# Fitting a minibinder to a Weeksellaceae protein tyrosine phosphatase

The binder covers a surface of this phosphatase made mostly of loops, with a cluster of arginines and lysines beside a patch of aromatic and other nonpolar side chains. The 63-residue minibinder meets it with two helices and the loop between them. All structures and binding effects here are computed, not measured, and may be mistaken.

Target: MKLAKKHLNLAPILVIISLLSCTTRSLKEHRPEQWAQKITERPFHNLYKVNDSIYRSDRPLDLGFNFLQENKIASVLDLRRKHKDLITVKHSHYKGNLYAVSMKATKVTDKEIIQVLRILKTAPKPILVHCTYGSDRTGVVMAMYRIVFEDWSKDQAIEEMKRGNYDYHWLFHNLIRYIHQSDISYIKEQVLQ

Starting binder: SKEKLGAFLFKNGGLDYDDPDDDDKDIQVDPSLSKQDQYLQFFAMRYAKKNGMTLEQLLAKVQ

Structure prediction before any mutation:
Amino acid sequence: MKLAKKHLNLAPILVIISLLSCTTRSLKEHRPEQWAQKITERPFHNLYKVNDSIYRSDRPLDLGFNFLQENKIASVLDLRRKHKDLITVKHSHYKGNLYAVSMKATKVTDKEIIQVLRILKTAPKPILVHCTYGSDRTGVVMAMYRIVFEDWSKDQAIEEMKRGNYDYHWLFHNLIRYIHQSDISYIKEQVLQ
Amino acid sequence: SKEKLGAFLFKNGGLDYDDPDDDDKDIQVDPSLSKQDQYLQFFAMRYAKKNGMTLEQLLAKVQ
Repeated sequence: MKLAKKHLNLAPILVIISLLSCTTRSLKEHRPEQWAQKITERPFHNLYKVNDSIYRSDRPLDLGFNFLQENKIASVLDLRRKHKDLITVKHSHYKGNLYAVSMKATKVTDKEIIQVLRILKTAPKPILVHCTYGSDRTGVVMAMYRIVFEDWSKDQAIEEMKRGNYDYHWLFHNLIRYIHQSDISYIKEQVLQ
Repeated sequence: SKEKLGAFLFKNGGLDYDDPDDDDKDIQVDPSLSKQDQYLQFFAMRYAKKNGMTLEQLLAKVQ
């Protein structure tokens, strides 16, 4: 494949990206088109494109951060209790912005959600949001993002979190309860103004 | 039961672990289980190991 003229000696990155776009092979029926779309890439086990601005995943390792650099992901938000991205990135070529909001999957609060949603609003894009597995803390954050920024109902957002193949762990009953009980008008006021 | 084990792990910090570390490298889950049951098995084994017990001892404790 002929590469763009600005890219001297570009490896077949465009070919690789095209080959990695294997969404034409449906593994299962009835995935809503607005749900995040799987990106199969070896450094990640749980990488999805939420929209043009936001990605979600399991924790990046050093090769994962190199992939993020190559694909011009401008920001990474770490939801783990310890901000281990600061350590991992030193073994990579990633030069983007690092953000952190420390969360426990067993005890999610409005303060944490508001902080995350403000980062998702204002940080340079595209932004990757992740925890350890990309399933539960990432799941509740992305559910609240859908509700607040995309005006999804609570039921729609919970359905994506539970059934979107992100490996949501049923053990975290509190996350569904948090979403159901959340005051969306209040959270929107704190995040959107 | 699975529910009792899950509730115990939730209450006792068994689900608060972040990254896999050296203690997690030896954890071998049954690949024939459903994916969700593999996660439950993994968290239970991690908790048991961290607390100096076997999985069998943990399961007996939550019965």

Each mutant is compared with the parent sequence, the best design up to that point. Residues cited up to position 46 are the binder's, and those from 59 onward are the target's.

## Mutant 1

Problem: What follows from F10M+D18S+K35R+Q36E, spread over both helices and the loop?

Solution: These replacements are predicted to weaken binding greatly. No reliable pose emerges, so blame cannot be assigned. They disturb Phe10's packing against target Phe172, Asp18's salt bridges to Arg81 and Arg137, and the second helix's contacts with Asp167, Tyr168 and Trp170.

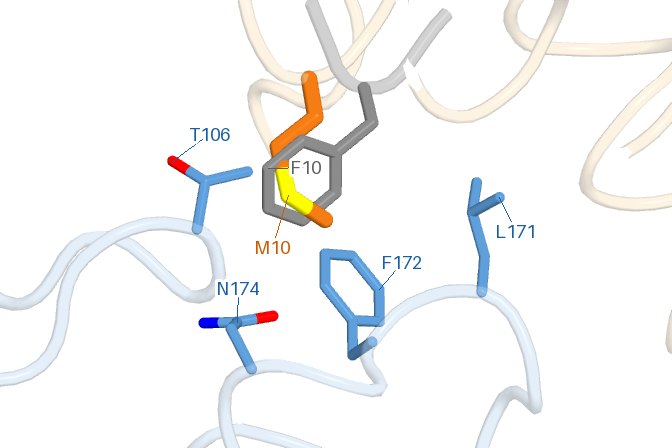
F10M near Thr106, Leu171, Phe172 and Asn174, with the old side chain gray, the new one orange and target residues blue. Throughout, dashed lines are the polar contacts of just the one model drawn; the text follows the consensus of the predictions, so the two can differ.

## Mutant 2

Problem: How does D16T+P20L+K35G+Q36Y fare?

Solution: It is predicted to weaken binding sharply, and its placement is uncertain. In the parent sequence, Asp16 hydrogen-bonds to target Thr106, Lys35 pairs with Asp167 and Gln36 bonds to the target backbone, while Pro20 only grazes the surface. Any of the replacements could be responsible.

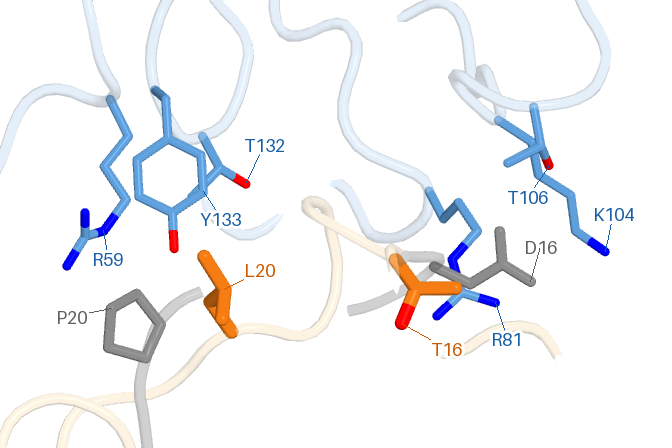
P20L and D16T laid onto the parent's pose, near target Arg59, Arg81, Thr106 and Thr132.

## Mutant 3

Problem: Y39F removes a hydroxyl from the second helix. What happens?

Solution: The replacement is predicted to strengthen binding greatly. Tyr39 lay against target Asp167 and His169, whereas Phe39 nestles among Tyr133, His169, Leu171 and Phe172. Without a polar tip to satisfy, the ring probably settles more easily into this largely nonpolar site. This mutant becomes the parent sequence.

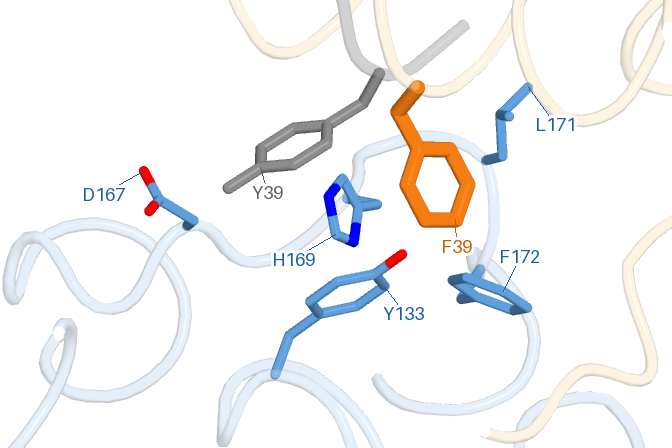
Y39F with target Tyr133, Asp167, His169, Leu171 and Phe172.

## Mutant 4

Problem: What does D19Q do in the loop?

Solution: Neutralizing this position with glutamine is predicted to weaken binding. Asp19 formed salt bridges with target Arg59 and Arg80 and hydrogen bonds with Thr132. Gln19 hydrogen-bonds to Arg80 and rests against Arg59 and Lys84, apparently too little compensation.

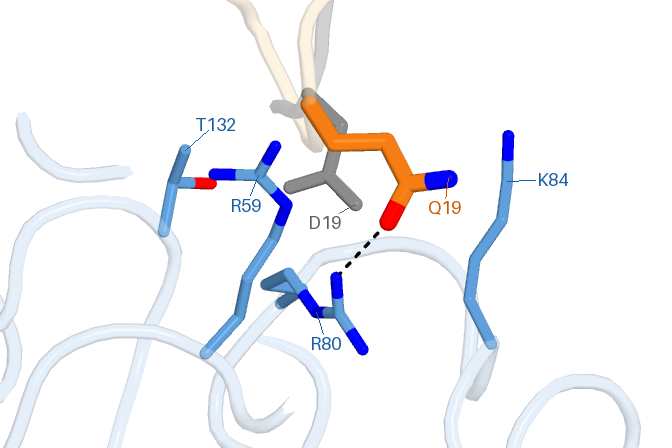
D19Q with target Arg59, Arg80, Lys84 and Thr132.

## Mutant 5

Problem: How does the first helix respond to F10N?

Solution: F10N is predicted to weaken binding substantially. Phe10 lay against target Thr106, Phe172 and Asn174. Asn10 instead hydrogen-bonds to Asn174 and the Leu171 backbone, which suggests that polar bonds cannot repay the loss of a broad nonpolar surface.

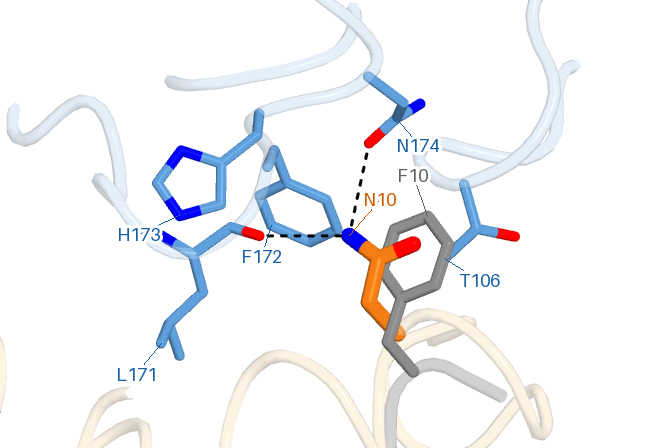
F10N with target Thr106, Leu171, Phe172 and Asn174.

## Mutant 6

Problem: L15K adds a positive charge to the loop. With what effect?

Solution: The charged replacement is predicted to weaken binding severely. Leu15 covered target Leu171 and Phe172; with lysine, the binder shifts and this position makes only a backbone hydrogen bond to Arg81. A charged group is probably costly to bury where leucine sat.

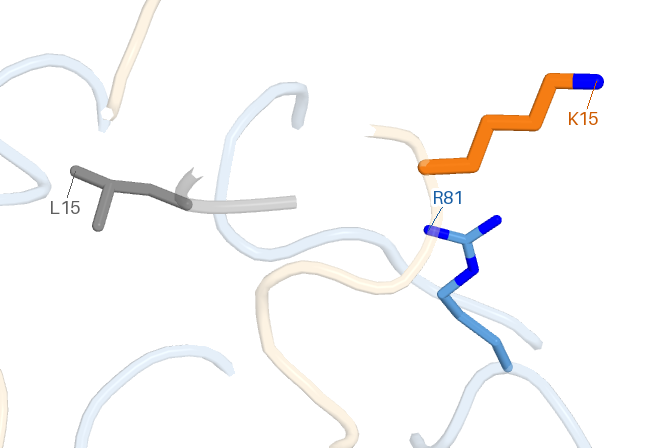
L15K near target Arg81, with the old binder laid onto the new pose.

## Mutant 7

Problem: What comes of placing a ring in the loop with D18Y?

Solution: D18Y is predicted to weaken binding. Tyr18 still touches and hydrogen-bonds to target Arg81, but Asp18's salt bridges to Arg81 and Arg137 are gone. A small anion seems better suited to this basic site.

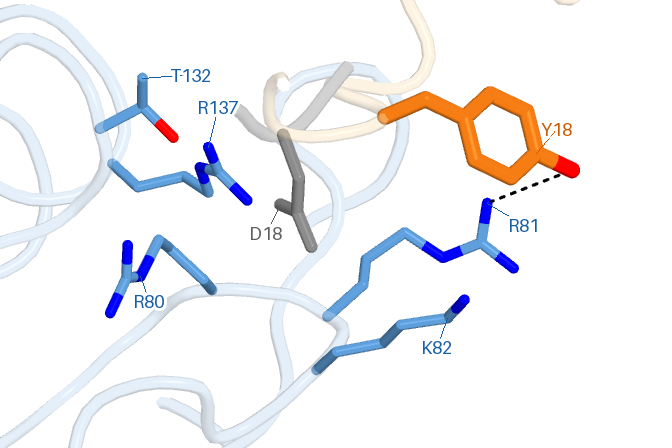
D18Y with target Arg80, Arg81, Lys82 and Arg137.

## Mutant 8

Problem: What is the combined effect of F10L+D18E+D19Y+K35E?

Solution: Together they are predicted to weaken binding greatly. Leu10 reaches only target Thr106, Tyr19 finds no lasting partner, and Glu35 faces Asp167 with like charge where lysine formed a salt bridge. Glu18 keeps the bridge to Arg137 but loses that to Arg81. The individual costs cannot be separated.

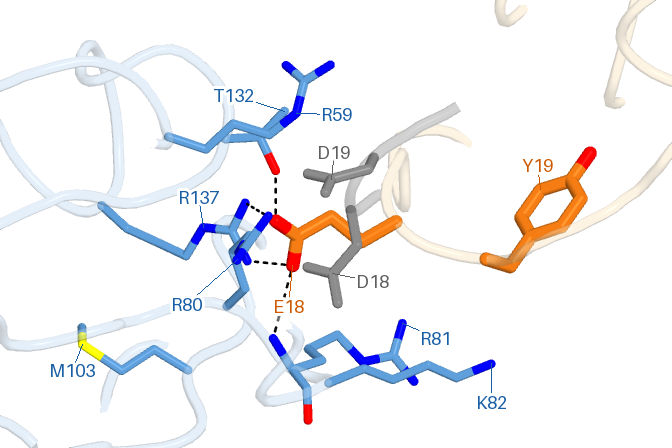
D18E and D19Y with target Arg59, Arg80, Arg81, Thr132 and Arg137.

## Mutant 9

Problem: Where does E3R+D16E+D18W+F39Q lead?

Solution: This set is predicted to weaken binding markedly. The binder moves, with Arg3 losing Glu3's contact with target Trp170 and Trp18 losing all of Asp18's partners. Glu16 trades Lys104 and Thr106 for a salt bridge to Arg81. Gln39 contacts His169 and Trp170 but gives up Tyr133, Leu171 and Phe172. Several losses probably add up.

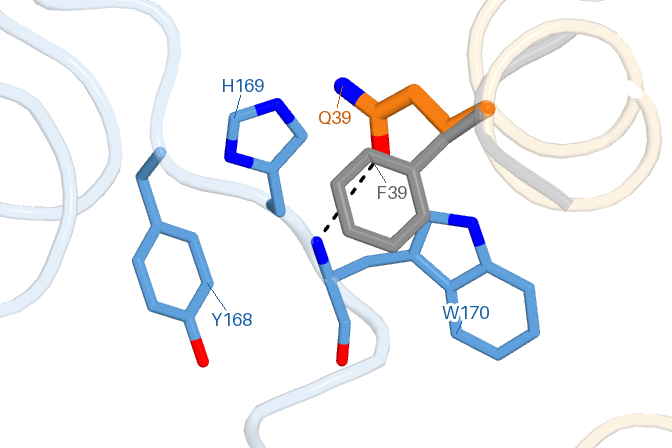
F39Q near target Tyr168, His169 and Trp170, with the old binder laid onto the new pose.

## Mutant 10

Problem: What does K11E+D19P+F43R+R46K do?

Solution: The combination is predicted to strengthen binding. Pro19 gives up aspartate's salt bridges and rests on target Thr132, while Asp16 gains hydrogen bonds to the Ala105 and Thr106 backbone. Arg43 lies against and hydrogen-bonds to Tyr133, which Phe43 only brushed. Positions 11 and 46 have no stable target contact before or after. No single replacement can take the credit, and all four enter the parent sequence.

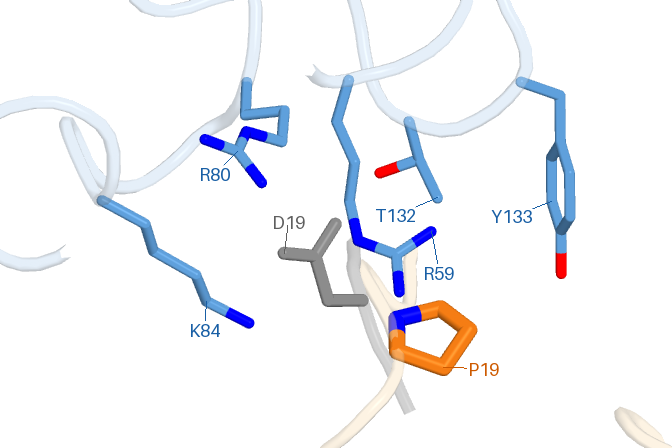
D19P with target Arg59, Arg80, Lys84, Thr132 and Tyr133.

## Mutant 11

Problem: D18E lengthens a loop side chain by one carbon. Does that matter?

Solution: Even this small change is predicted to weaken binding greatly. Asp18 engaged target Arg80, Arg81, Lys84, Thr132 and Arg137, but Glu18 retains only a hydrogen bond to Thr132. The charge is unchanged, so the site appears to select for length as well.

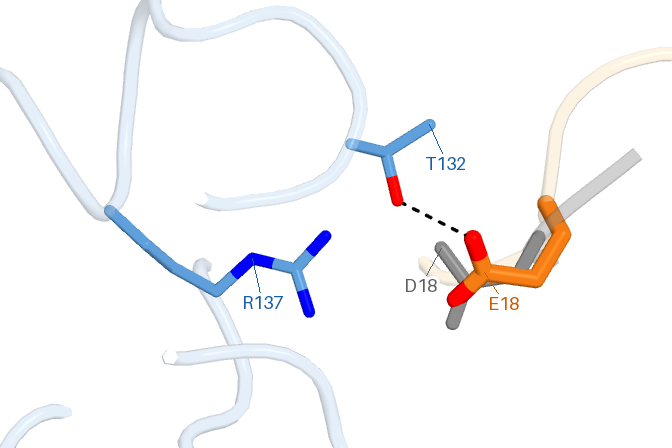
D18E near target Thr132 and Arg137, with the old binder laid onto the new pose.

## Mutant 12

Problem: How does the loop respond to P19A?

Solution: Alanine here is predicted to weaken binding sharply. It only skims target Thr132, where proline rested. Binder Asp18 also loses hydrogen bonds to Lys84 and Thr132, and Asp21 its salt bridge to Lys84. Proline's rigid ring may hold these neighbors in position.

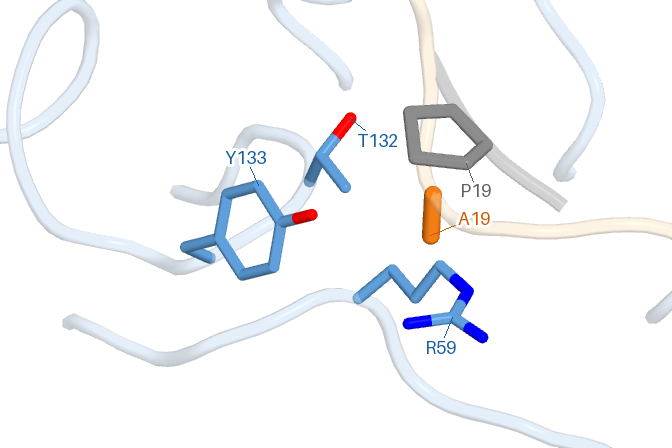
P19A with target Arg59, Thr132 and Tyr133.

## Mutant 13

Problem: What is the effect of D21T, farther along the loop?

Solution: D21T is predicted to weaken binding. Short, neutral Thr21 hardly reaches target Lys84, Asp21's salt-bridge partner. Binder Asp16 also loses its bonds to the Ala105 and Thr106 backbone, so the ion pair may help seat the wider loop.

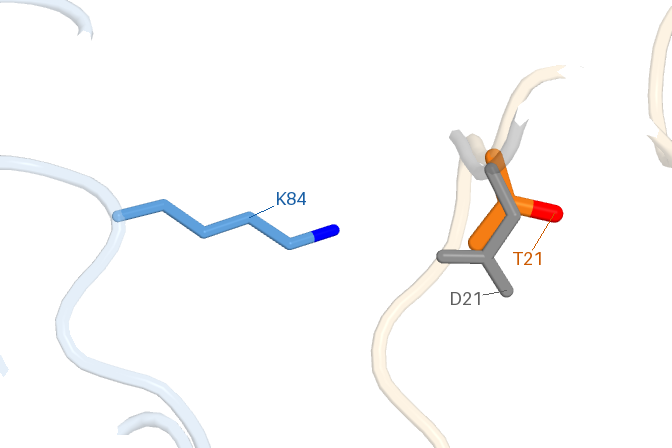
D21T beside target Lys84.

## Mutant 14

Problem: How does F10Y+P19A+D21E+Q36R compare with the parent sequence?

Solution: It is predicted to weaken binding greatly, and no dependable pose results. The original residues contacted target Thr106, Asn174, Thr132, Lys84, Tyr168 and His169. P19A was costly alone and may suffice to explain the outcome, leaving the other replacements unjudged.

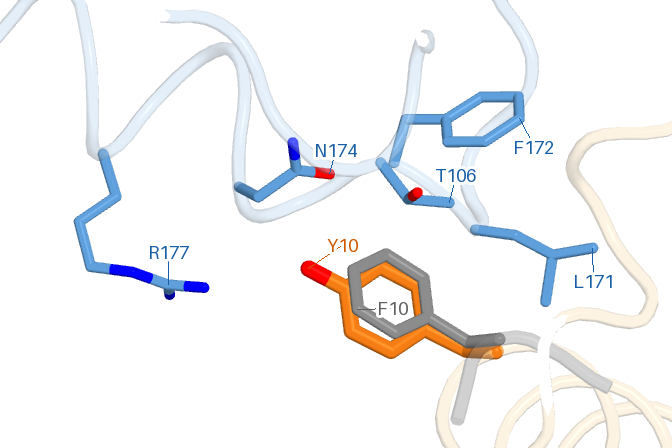
F10Y with target Thr106, Leu171, Phe172 and Asn174.

## Mutant 15

Problem: What happens with F10Y+D16E+D18E+F39R?

Solution: These replacements are predicted to weaken binding severely, with the binder's position unresolved. They put polar groups on two nonpolar contacts and lengthen two hydrogen-bonding aspartates. D18E probably contributes, given its effect alone, but the shares are unknown.

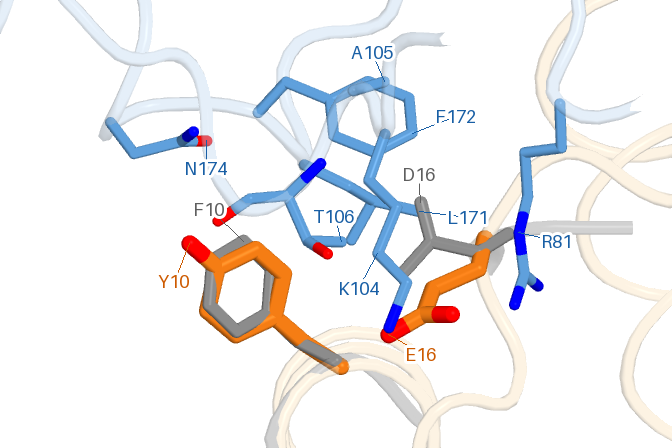
F10Y and D16E laid onto the parent's pose, near target Arg81, Lys104, Thr106 and Phe172.

## Mutant 16

Problem: L40F enlarges a side chain on the second helix. What follows?

Solution: The replacement is predicted to leave binding essentially unchanged. Phe40 presses on target Leu171, which Leu40 only grazed, and binder Lys2 takes over from Glu3 against Trp170. The extra contact brings no evident benefit, and the parent sequence keeps leucine.

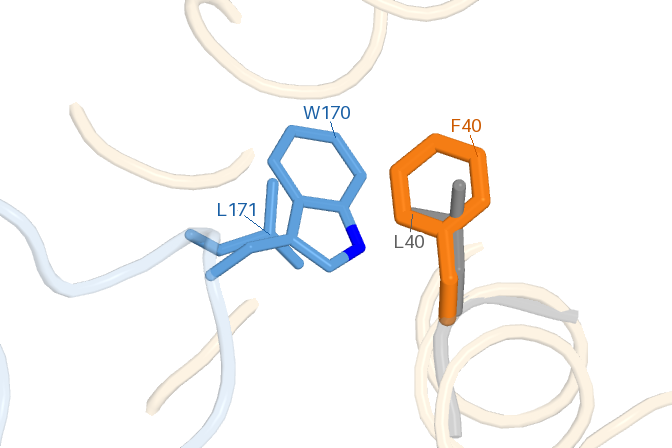
L40F with target Trp170 and Leu171.

## Mutant 17

Problem: What does F39R do by itself?

Solution: Arginine here is predicted to weaken binding. It forms salt bridges with target Asp136 and Asp167 but abandons Phe39's contacts with Leu171 and Phe172. Binder Lys35 also loses its bridge to Asp167, and Arg43 its hold on Tyr133. The new ion pairs apparently do not cover these losses.

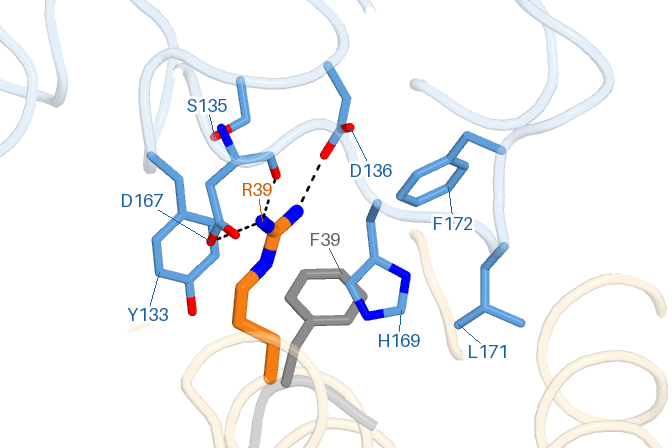
F39R with target Tyr133, Asp136, Asp167, Leu171 and Phe172.

## What this target wants from a binder

The best design is mutant 10, carrying K11E+D19P+Y39F+F43R+R46K. Its modelled interface is confident, and these replacements are predicted to strengthen binding greatly over the start.

Final binder: SKEKLGAFLFENGGLDYDPPDDDDKDIQVDPSLSKQDQFLQFRAMKYAKKNGMTLEQLLAKVQ

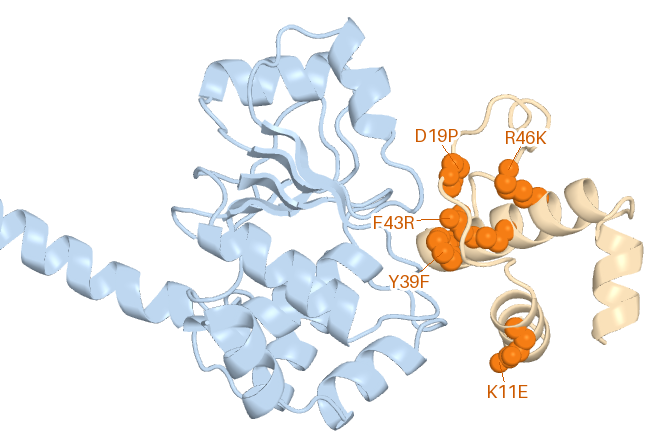
The final complex, with the target pale blue, the binder pale orange and side chains that differ from the start as orange spheres.

The predictions favor nonpolar side chains around target Leu171 and Phe172: phenylalanine at binder position 39 and leucine at 15, with phenylalanine at 10 against nearby Thr106 and Asn174. Along the basic surface, they favor a short aspartate at 18 for Arg137, proline at 19 against Thr132, and aspartate at 21 for Lys84. Asp16, Lys35, Gln36 and Arg43 add polar contacts, though none is tested alone.

The models argue against polar or charged replacements at 10, 15 and 39, even those that form new bonds, as well as longer or bulkier residues at 18, alanine or glutamine at 19, and threonine at 21.